Designing a minibinder for a bacterial ASCH domain-containing protein

The target is an ASCH domain-containing protein from bacteria.

Target sequence: MGAMTAEPNQHQSPDAGGQPLQRILMWEGYETLIRDGSKRQTVRYQDPFVPGPAEIVLEKDSGEDVVISAEVTGVRTVRRDELSEQDAVRDGFESLAQLQAALDRHYPDMPGGSAVDIVAFELVRP

Starting binder sequence: NMTPEEKAYHLAIAAPLTAVADQFEYLAKNSKDPEEAAFYKKQHQAQKIIVRAFKKKYGLDRKI

Backbone model:
């Protein structure tokens, strides 16, 4: 079941030129929050990232992804049950309860004691 | 709420659909014939739409 539960994390651009870029897939509903700086981190389970260059990728119904240049500024590993109200606000949620409910919906078997990564990012100026 | 088994099942379906989209993208970028490249770009777009619809249907796109 491990391979079947893992989502691919594209750490490489499709073109073979240059250094590979990690891709941070994001729900398209976050686009405004990401662009205005209200959402500046994401919480991941079994989906590793490292500090450095990245692309935020928003998949669209048209099939044409929106790609936003970003930098992963830090990765902190914490227990899910140690997430704070501040973590929720930085993730663009109104409350910790909202963040925890979203985690339950996306990761239905993740216990409170599970390790999650808080992936902080900044947008790169055009 | 989707059970872990249901999520794993739908992810197992989404993975090969995504791989097909990736292959069309690769072919579009690496075809030297402009007509072939245009064909694969069109196939890539069509496949991305299919993958997107599947992910939305089963909530696989709702990253935190």
């Amino acid at each position: 079941m491990g391979a079947m539960t893992a989502e691919p994390n594209q750490h490489q651009s499709p073109d073979a030129g240059g250094q590979p870029l990690q891709r941070i897939l994001m729900w398209e509903g976050y686009e405004t929050l990401i662009r205005d700086g209200s959402k500046r981190q994401t919480v991941r389970y079994q989906d590793p990232f490292v500090p450095g260059p990245a692309e935020i990728v928003l998949e669209k119904d048209s099939g044409e992804d929106v790609v936003i240049s970003a930098e992963v500024t830090g990765v902190r590993t914490v227990r899910r049950d140690e997430l704070s109200e501040q973590d929720a606000v930085r993730d663009g949620f109104e409350s910790l309860a909202q963040l925890q409910a979203a985690l339950d919906r996306h990761y239905p078997d993740m216990p409170g004691g599970s390790a999650v990564d808080i992936v902080a990012f900044e947008l790169v100026r055009p | 709420n989707m059970t872990p088994e249901e999520k794993a099942y739908h992810l197992a379906i989404a993975a090969p659909l995504t791989a097909v989209a990736d292959q069309f993208e690769y072919l579009a970028k690496n075809s030297k014939d402009p007509e072939e490249a245009a064909f694969y770009k069109k196939q890539h777009q069509a496949q991305k739409i299919i993958v997107r619809a599947f992910k939305k249907k089963y909530g696989l796109d709702r990253k935190i």

All structures and binding outcomes here are computed estimates, and none has been tested by experiment.

Trial 1. Problem: Tell me what Q45E and L60F together do to the binder's predicted affinity. Solution: They lower it sharply. In the starting design, our first template, Q45 on helix 2 hydrogen-bonds to the backbone of target S62 and rests against G63 and E64. Binder loop residue L60 only grazes target E7 and H106. The variant cannot be placed reliably, so neither substitution can be singled out, and both are dropped.

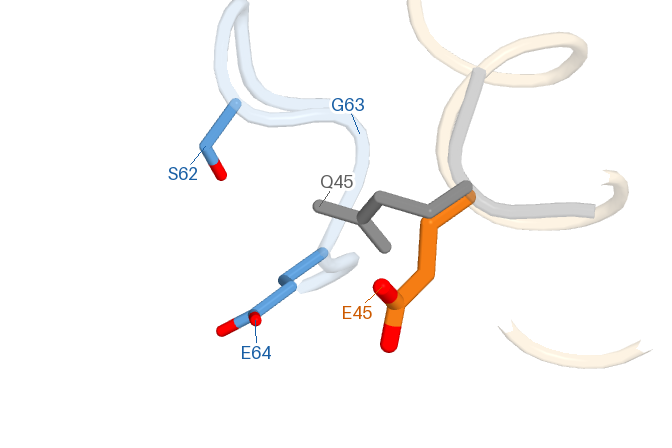
Q45E is overlaid on the template's pose, with the old side chain gray, the new one orange, and target S62, G63 and E64 blue. Each close-up shows one of several predicted models, with close polar atoms joined by dashes; the text counts only contacts that most of the models share.

Trial 2. Problem: In which direction do Q45I and K57E push predicted binding? Solution: Upward. I45 gives up the hydrogen bond to target S62 but still lies against G63 and E64, where a compact nonpolar side chain may fit well. Binder position 57, also on helix 2, has no lasting contact before or after. In the binder's tail, the backbones of K63 and I64 gain hydrogen bonds to target W27 and T42, respectively. The credit cannot be divided, and both substitutions enter the template.

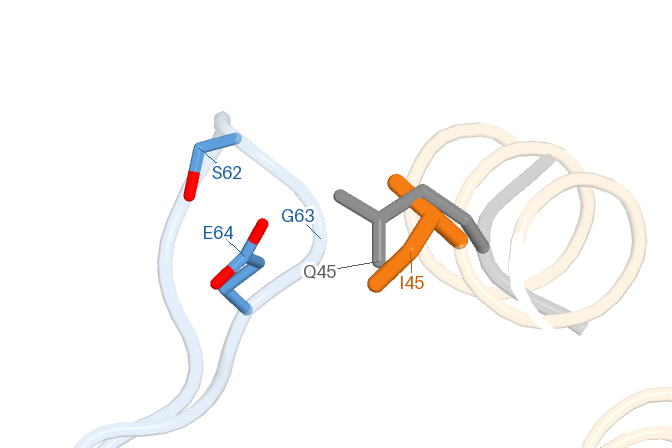
Q45I is shown beside target S62, G63 and E64.

Trial 3. Problem: Could you say whether the binder is expected to attach better after I49R? Solution: No, about as before. On helix 2, arginine keeps isoleucine's contact with target S62 and adds a hydrogen bond to its backbone. Meanwhile, target E7 switches its salt bridge from binder K63 to K55. These changes bring no clear benefit, and the template keeps I49.

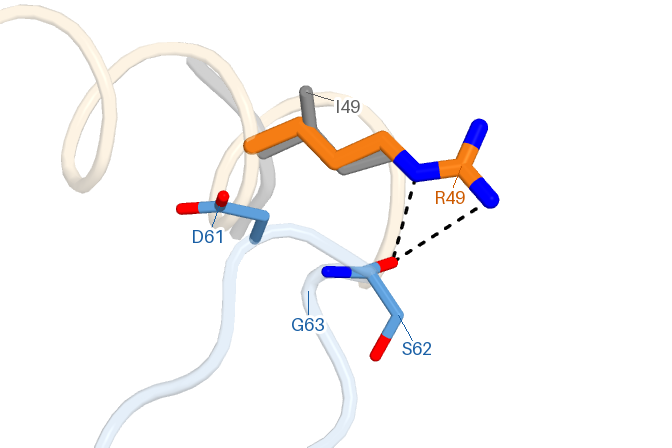
I49R is shown with target D61, S62 and G63.

Trial 4. Problem: Does K7N improve predicted binding, or is it a liability? Solution: Neither; it's neutral. K7 on helix 1 hydrogen-bonds to the backbone of target H106 and touches P108, while asparagine keeps only the P108 contact. Binder K63 also loses its salt bridge to target E7. Neither lost interaction seems essential, and the template is unchanged.

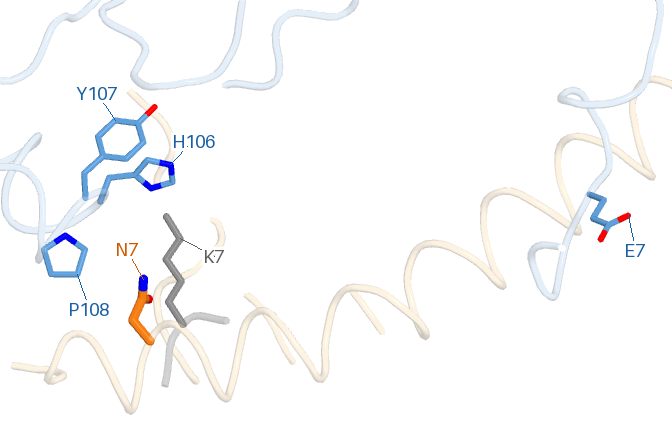
K7N is shown with target E7, H106, Y107 and P108.

Trial 5. Problem: Is the binder predicted to bind better with K63V? Solution: Yes, better. In the tail, K63 forms a salt bridge with target E7 but sits near the positive charge of target R44. Valine keeps the contacts with target L25 and H106 and the backbone hydrogen bond with W27, and adds contact with M26. Less repulsion and more nonpolar contact probably outweigh the lost bridge. K63V joins the template.

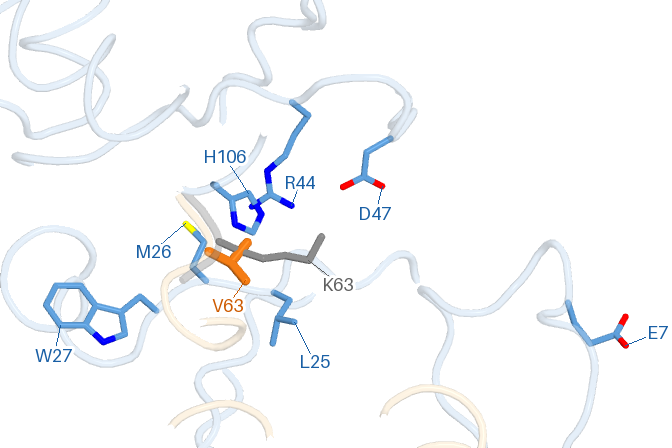
K63V is shown among target E7, L25, M26, W27, R44 and H106.

Trial 6. Problem: Tell me what P16F and I45Y do to modeled affinity. Solution: They lower it. Position 16 on helix 1 makes no persistent contact either way, and Y45 meets target G63 and E64 as isoleucine does. Binder P4 loses target P108, and the backbone of binder I64 trades a hydrogen bond with target R44 for one with K39. These contacts do not clearly explain the decline. The template stands.

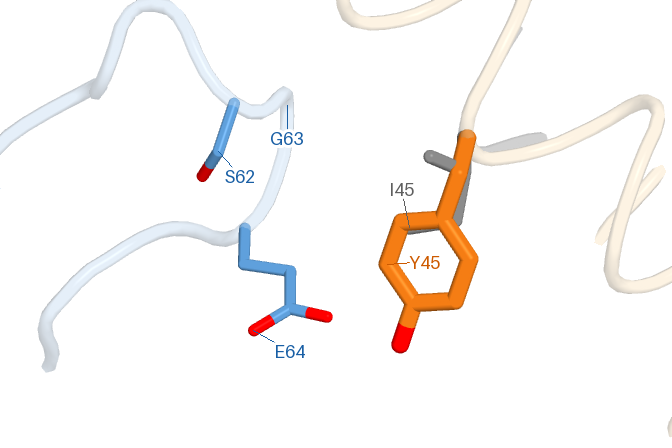
I45Y is shown beside target S62, G63 and E64.

Trial 7. Problem: In which direction do E25F and K56H push computed binding? Solution: Steeply downward. In the template, E25 on helix 1 touches target P14, and K56 on helix 2 forms a salt bridge with target D61. The variant has no dependable pose. Histidine is mostly uncharged and probably replaces lysine poorly here, but its effect is entangled with that of E25F. Neither is kept.

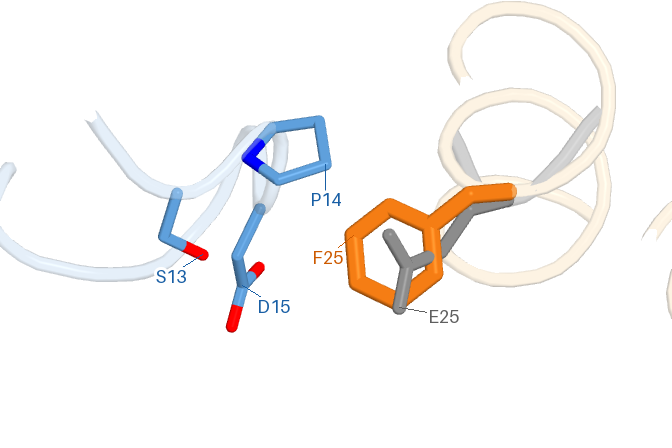
E25F is overlaid on the template's pose near target S13, P14 and D15.

Trial 8. Problem: Could you say whether the binder is predicted to attach better after P4V and I64K? Solution: No, it attaches far less well. The binder's last residue, I64, nestles against target F93, A102, L103 and H106, a largely hydrophobic patch. Lysine lies instead along target V43, R44, H106 and Y107, and the pose shifts despite new hydrogen bonds. On helix 1, V4 loses proline's contacts with target P108 and D109. Leaving the patch is a plausible cost, though either substitution may contribute. Both are discarded.

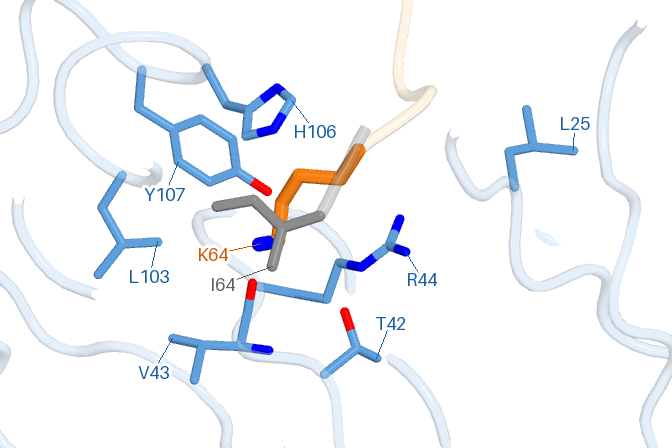
I64K is shown with target L25, V43, R44, L103, H106 and Y107.

Trial 9. Problem: Does the pair P16I and K55F improve predicted binding, or is it a liability? Solution: It's a serious liability. Binder position 16 again has no stable contact. K55 on helix 2 forms a salt bridge with target E59, which phenylalanine merely brushes. The binder shifts, and its R52 loses a salt bridge to target E28. The missing charge at 55 is a likely cause, though it is not tested alone. The template stays.

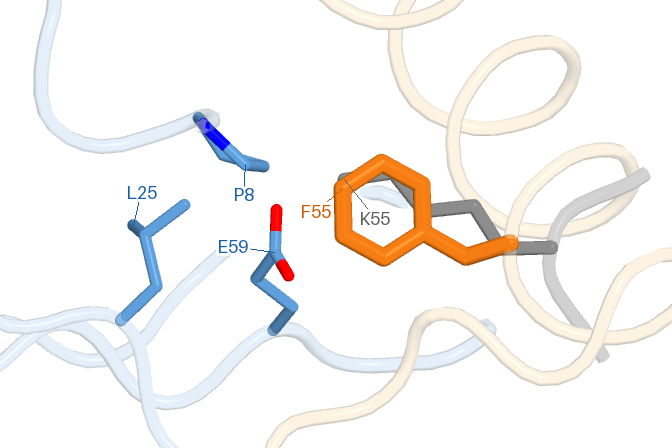
K55F is shown with target P8, L25 and E59.

Trial 10. Problem: Is the binder expected to bind better with I45N? Solution: No, far worse. I45 rests against target G63 and E64, whereas the asparagine variant finds no convincing placement. Asparagine offers less nonpolar surface than isoleucine and less reach than the original glutamine, so it may reproduce the contacts of neither. The template keeps I45.

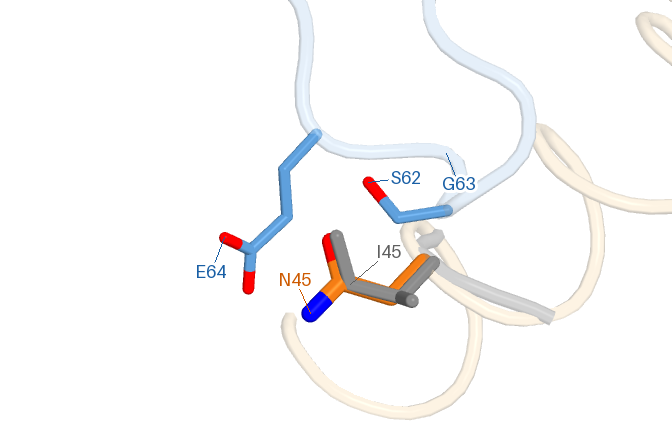
I45N is shown beside target S62, G63 and E64.

Trial 11. Problem: Tell me what D22I and I64E do to predicted affinity. Solution: They lower it. Binder E64 gains a salt bridge with target K39 and hydrogen bonds with T42 and V43, but leaves the hydrophobic patch and approaches the like charge of target D91. On helix 1, I22 exchanges a faint contact with target P14 for contacts with P8 and Q10. The new polar bonds may not repay the loss of the patch, though D22I could also matter. Neither is retained.

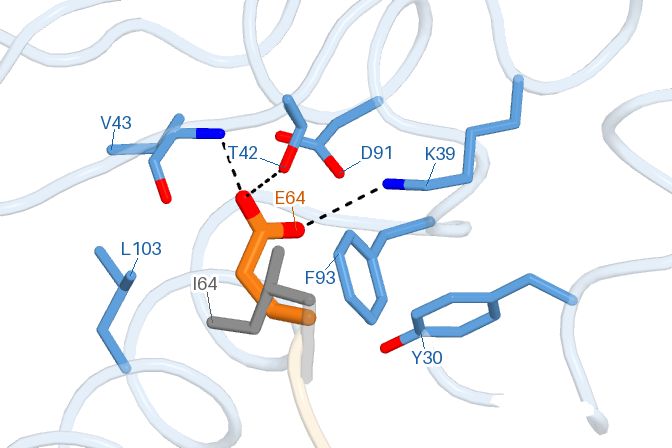
I64E is shown among target K39, T42, V43, D91, F93 and L103.

Trial 12. Problem: In which direction does K7T push modeled binding? Solution: Nowhere; it stays about level. Threonine keeps the contact with target P108 and loses lysine's hydrogen bonds to target H106. As with K7N, this suggests that those bonds contribute little. K7 remains in the template.

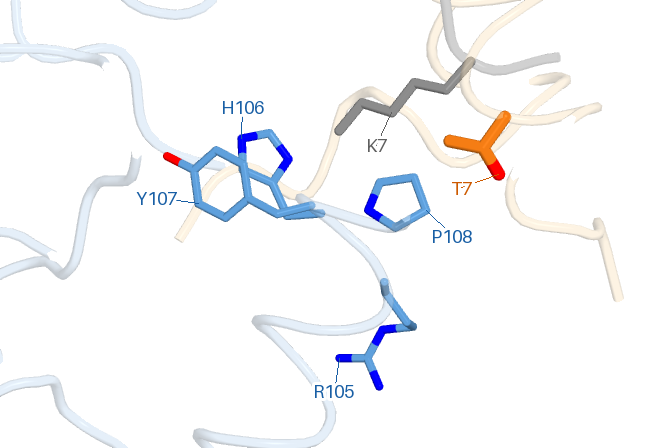
K7T is shown with target R105, H106, Y107 and P108.

Trial 13. Problem: Could you say whether the binder is expected to attach better after M2R and E25F? Solution: No, it attaches less well. In the binder's opening loop, R2 skims target P108, where methionine has no regular partner. F25 touches target M4 instead of P14. These small changes offer no clear explanation, and the template takes neither substitution.

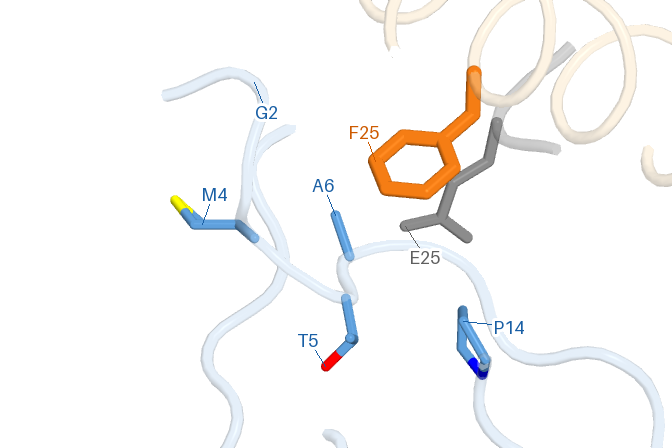
E25F is shown with target M4, T5, A6 and P14.

Trial 14. Problem: Does R52N improve predicted binding, or is it a liability? Solution: It improves it. R52 on helix 2 forms salt bridges with target E28 and D61. Asparagine gives these up, stays against target E59, and hydrogen-bonds to D65 and the backbone of K60. Binder K56 picks up target E28, and binder E25 pairs with target R23. The tail also rearranges, losing hydrogen bonds to target W27 and T42 and gaining one to H106. A short amide may fit this target loop more closely while K56 covers the charges. R52N enters the template.

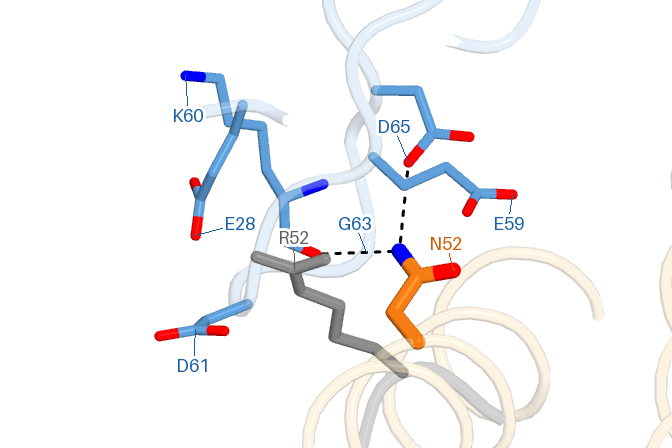
R52N is shown among target E28, E59, K60, D61 and D65.

Trial 15. Problem: Is the binder predicted to bind better with I45M and K56E? Solution: No, much worse. In the template, I45 touches target G63 and E64, and K56 bridges to target E28 and D61. The variant's placement is uncertain. Glutamate would probably repel the two acids that lysine attracts, but methionine may share the blame. Both are dropped.

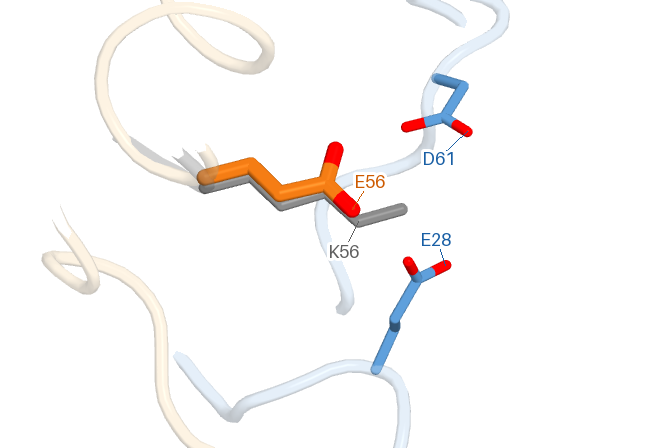
K56E is overlaid on the template's pose beside target E28 and D61.

Trial 16. Problem: Tell me what I64K alone does to computed affinity. Solution: It lowers it greatly. Lysine loses the contacts with target F93, A102, L103 and H106, along with the backbone hydrogen bond to K39, and lands near the target's positive R44. Binder V63 also loses its hold on target M26 and Y30. I64K is thus damaging even without P4V, probably because the patch needs a nonpolar partner. The template keeps I64.

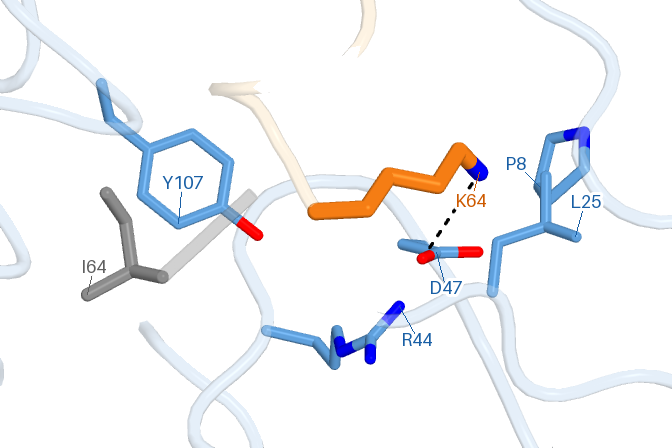
I64K is shown with the old binder overlaid on the new pose, near target L25, R44, D47 and Y107.

Trial 17. Problem: In which direction does I45D push predicted binding? Solution: Far downward. No trustworthy pose emerges. Aspartate would replace isoleucine's nonpolar contact with a negative charge beside target E64, so repulsion is plausible. Since neutral asparagine also fares badly, charge is unlikely to be the whole reason. I45 stays.

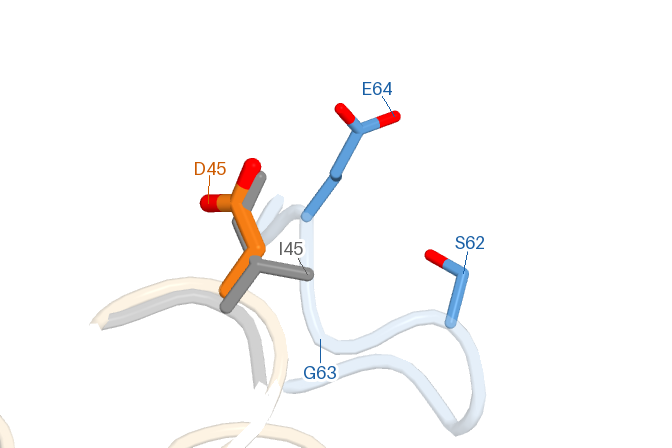
I45D is overlaid on the template's pose beside target S62, G63 and E64.

Trial 18. Problem: Could you say whether the binder is expected to attach better after N52D? Solution: No, it attaches far less well. N52 hydrogen-bonds to target D65 and the K60 backbone, while the variant cannot be positioned with confidence. Aspartate has nearly the same shape, but its charged side chain cannot donate hydrogen bonds and would face target E59 and D65, which likely explains the loss. The template keeps N52.

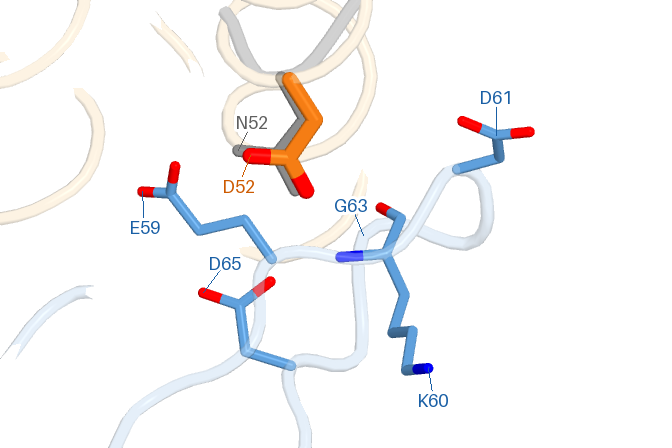
N52D is overlaid on the template's pose among target E59, K60, D61 and D65.

The best design in the series is the template from trial 14, which carries Q45I, R52N, K57E and K63V. It is predicted to bind far better than the start, and its interface is modeled with confidence.

Final binder sequence: NMTPEEKAYHLAIAAPLTAVADQFEYLAKNSKDPEEAAFYKKQHIAQKIIVNAFKKEYGLDRVI

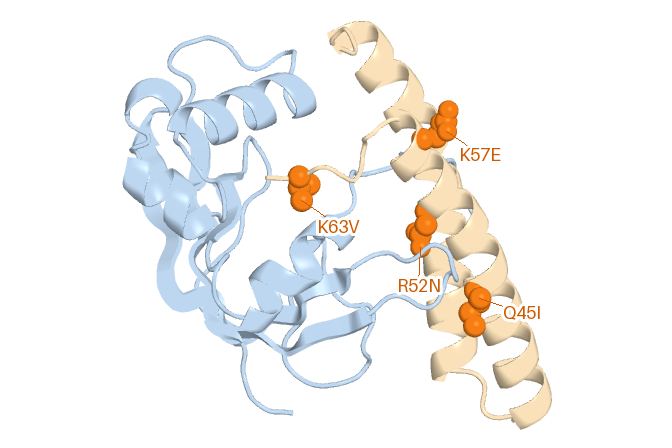
The final complex shows the target in pale blue and the binder in pale orange, with side chains that differ from the start as orange spheres.

The predictions favor a binder that holds this target in two main places. The first is the target's acidic loop from E59 to D65, together with E28, all facing the binder's helix 2. Lysines at binder positions 48, 55 and 56 supply the salt bridges, although none is varied alone. Among them, position 52 does best with asparagine, a short, neutral hydrogen-bond donor, and position 45 with compact, nonpolar isoleucine.

The second hold is made by the binder's tail, where the predictions favor branched hydrophobic side chains: valine at 63 beside target M26 and R44, and isoleucine at 64 against target F93, A102, L103 and H106. Binder positions 7 and 49 tolerate the substitutions tried. The clearest things to avoid are aspartate at 45 or 52, asparagine at 45 and lysine at 64. Paired substitutions also argue, less directly, against glutamate at 45 or 64, tyrosine or methionine at 45, and removing the positive charge at 55 or 56.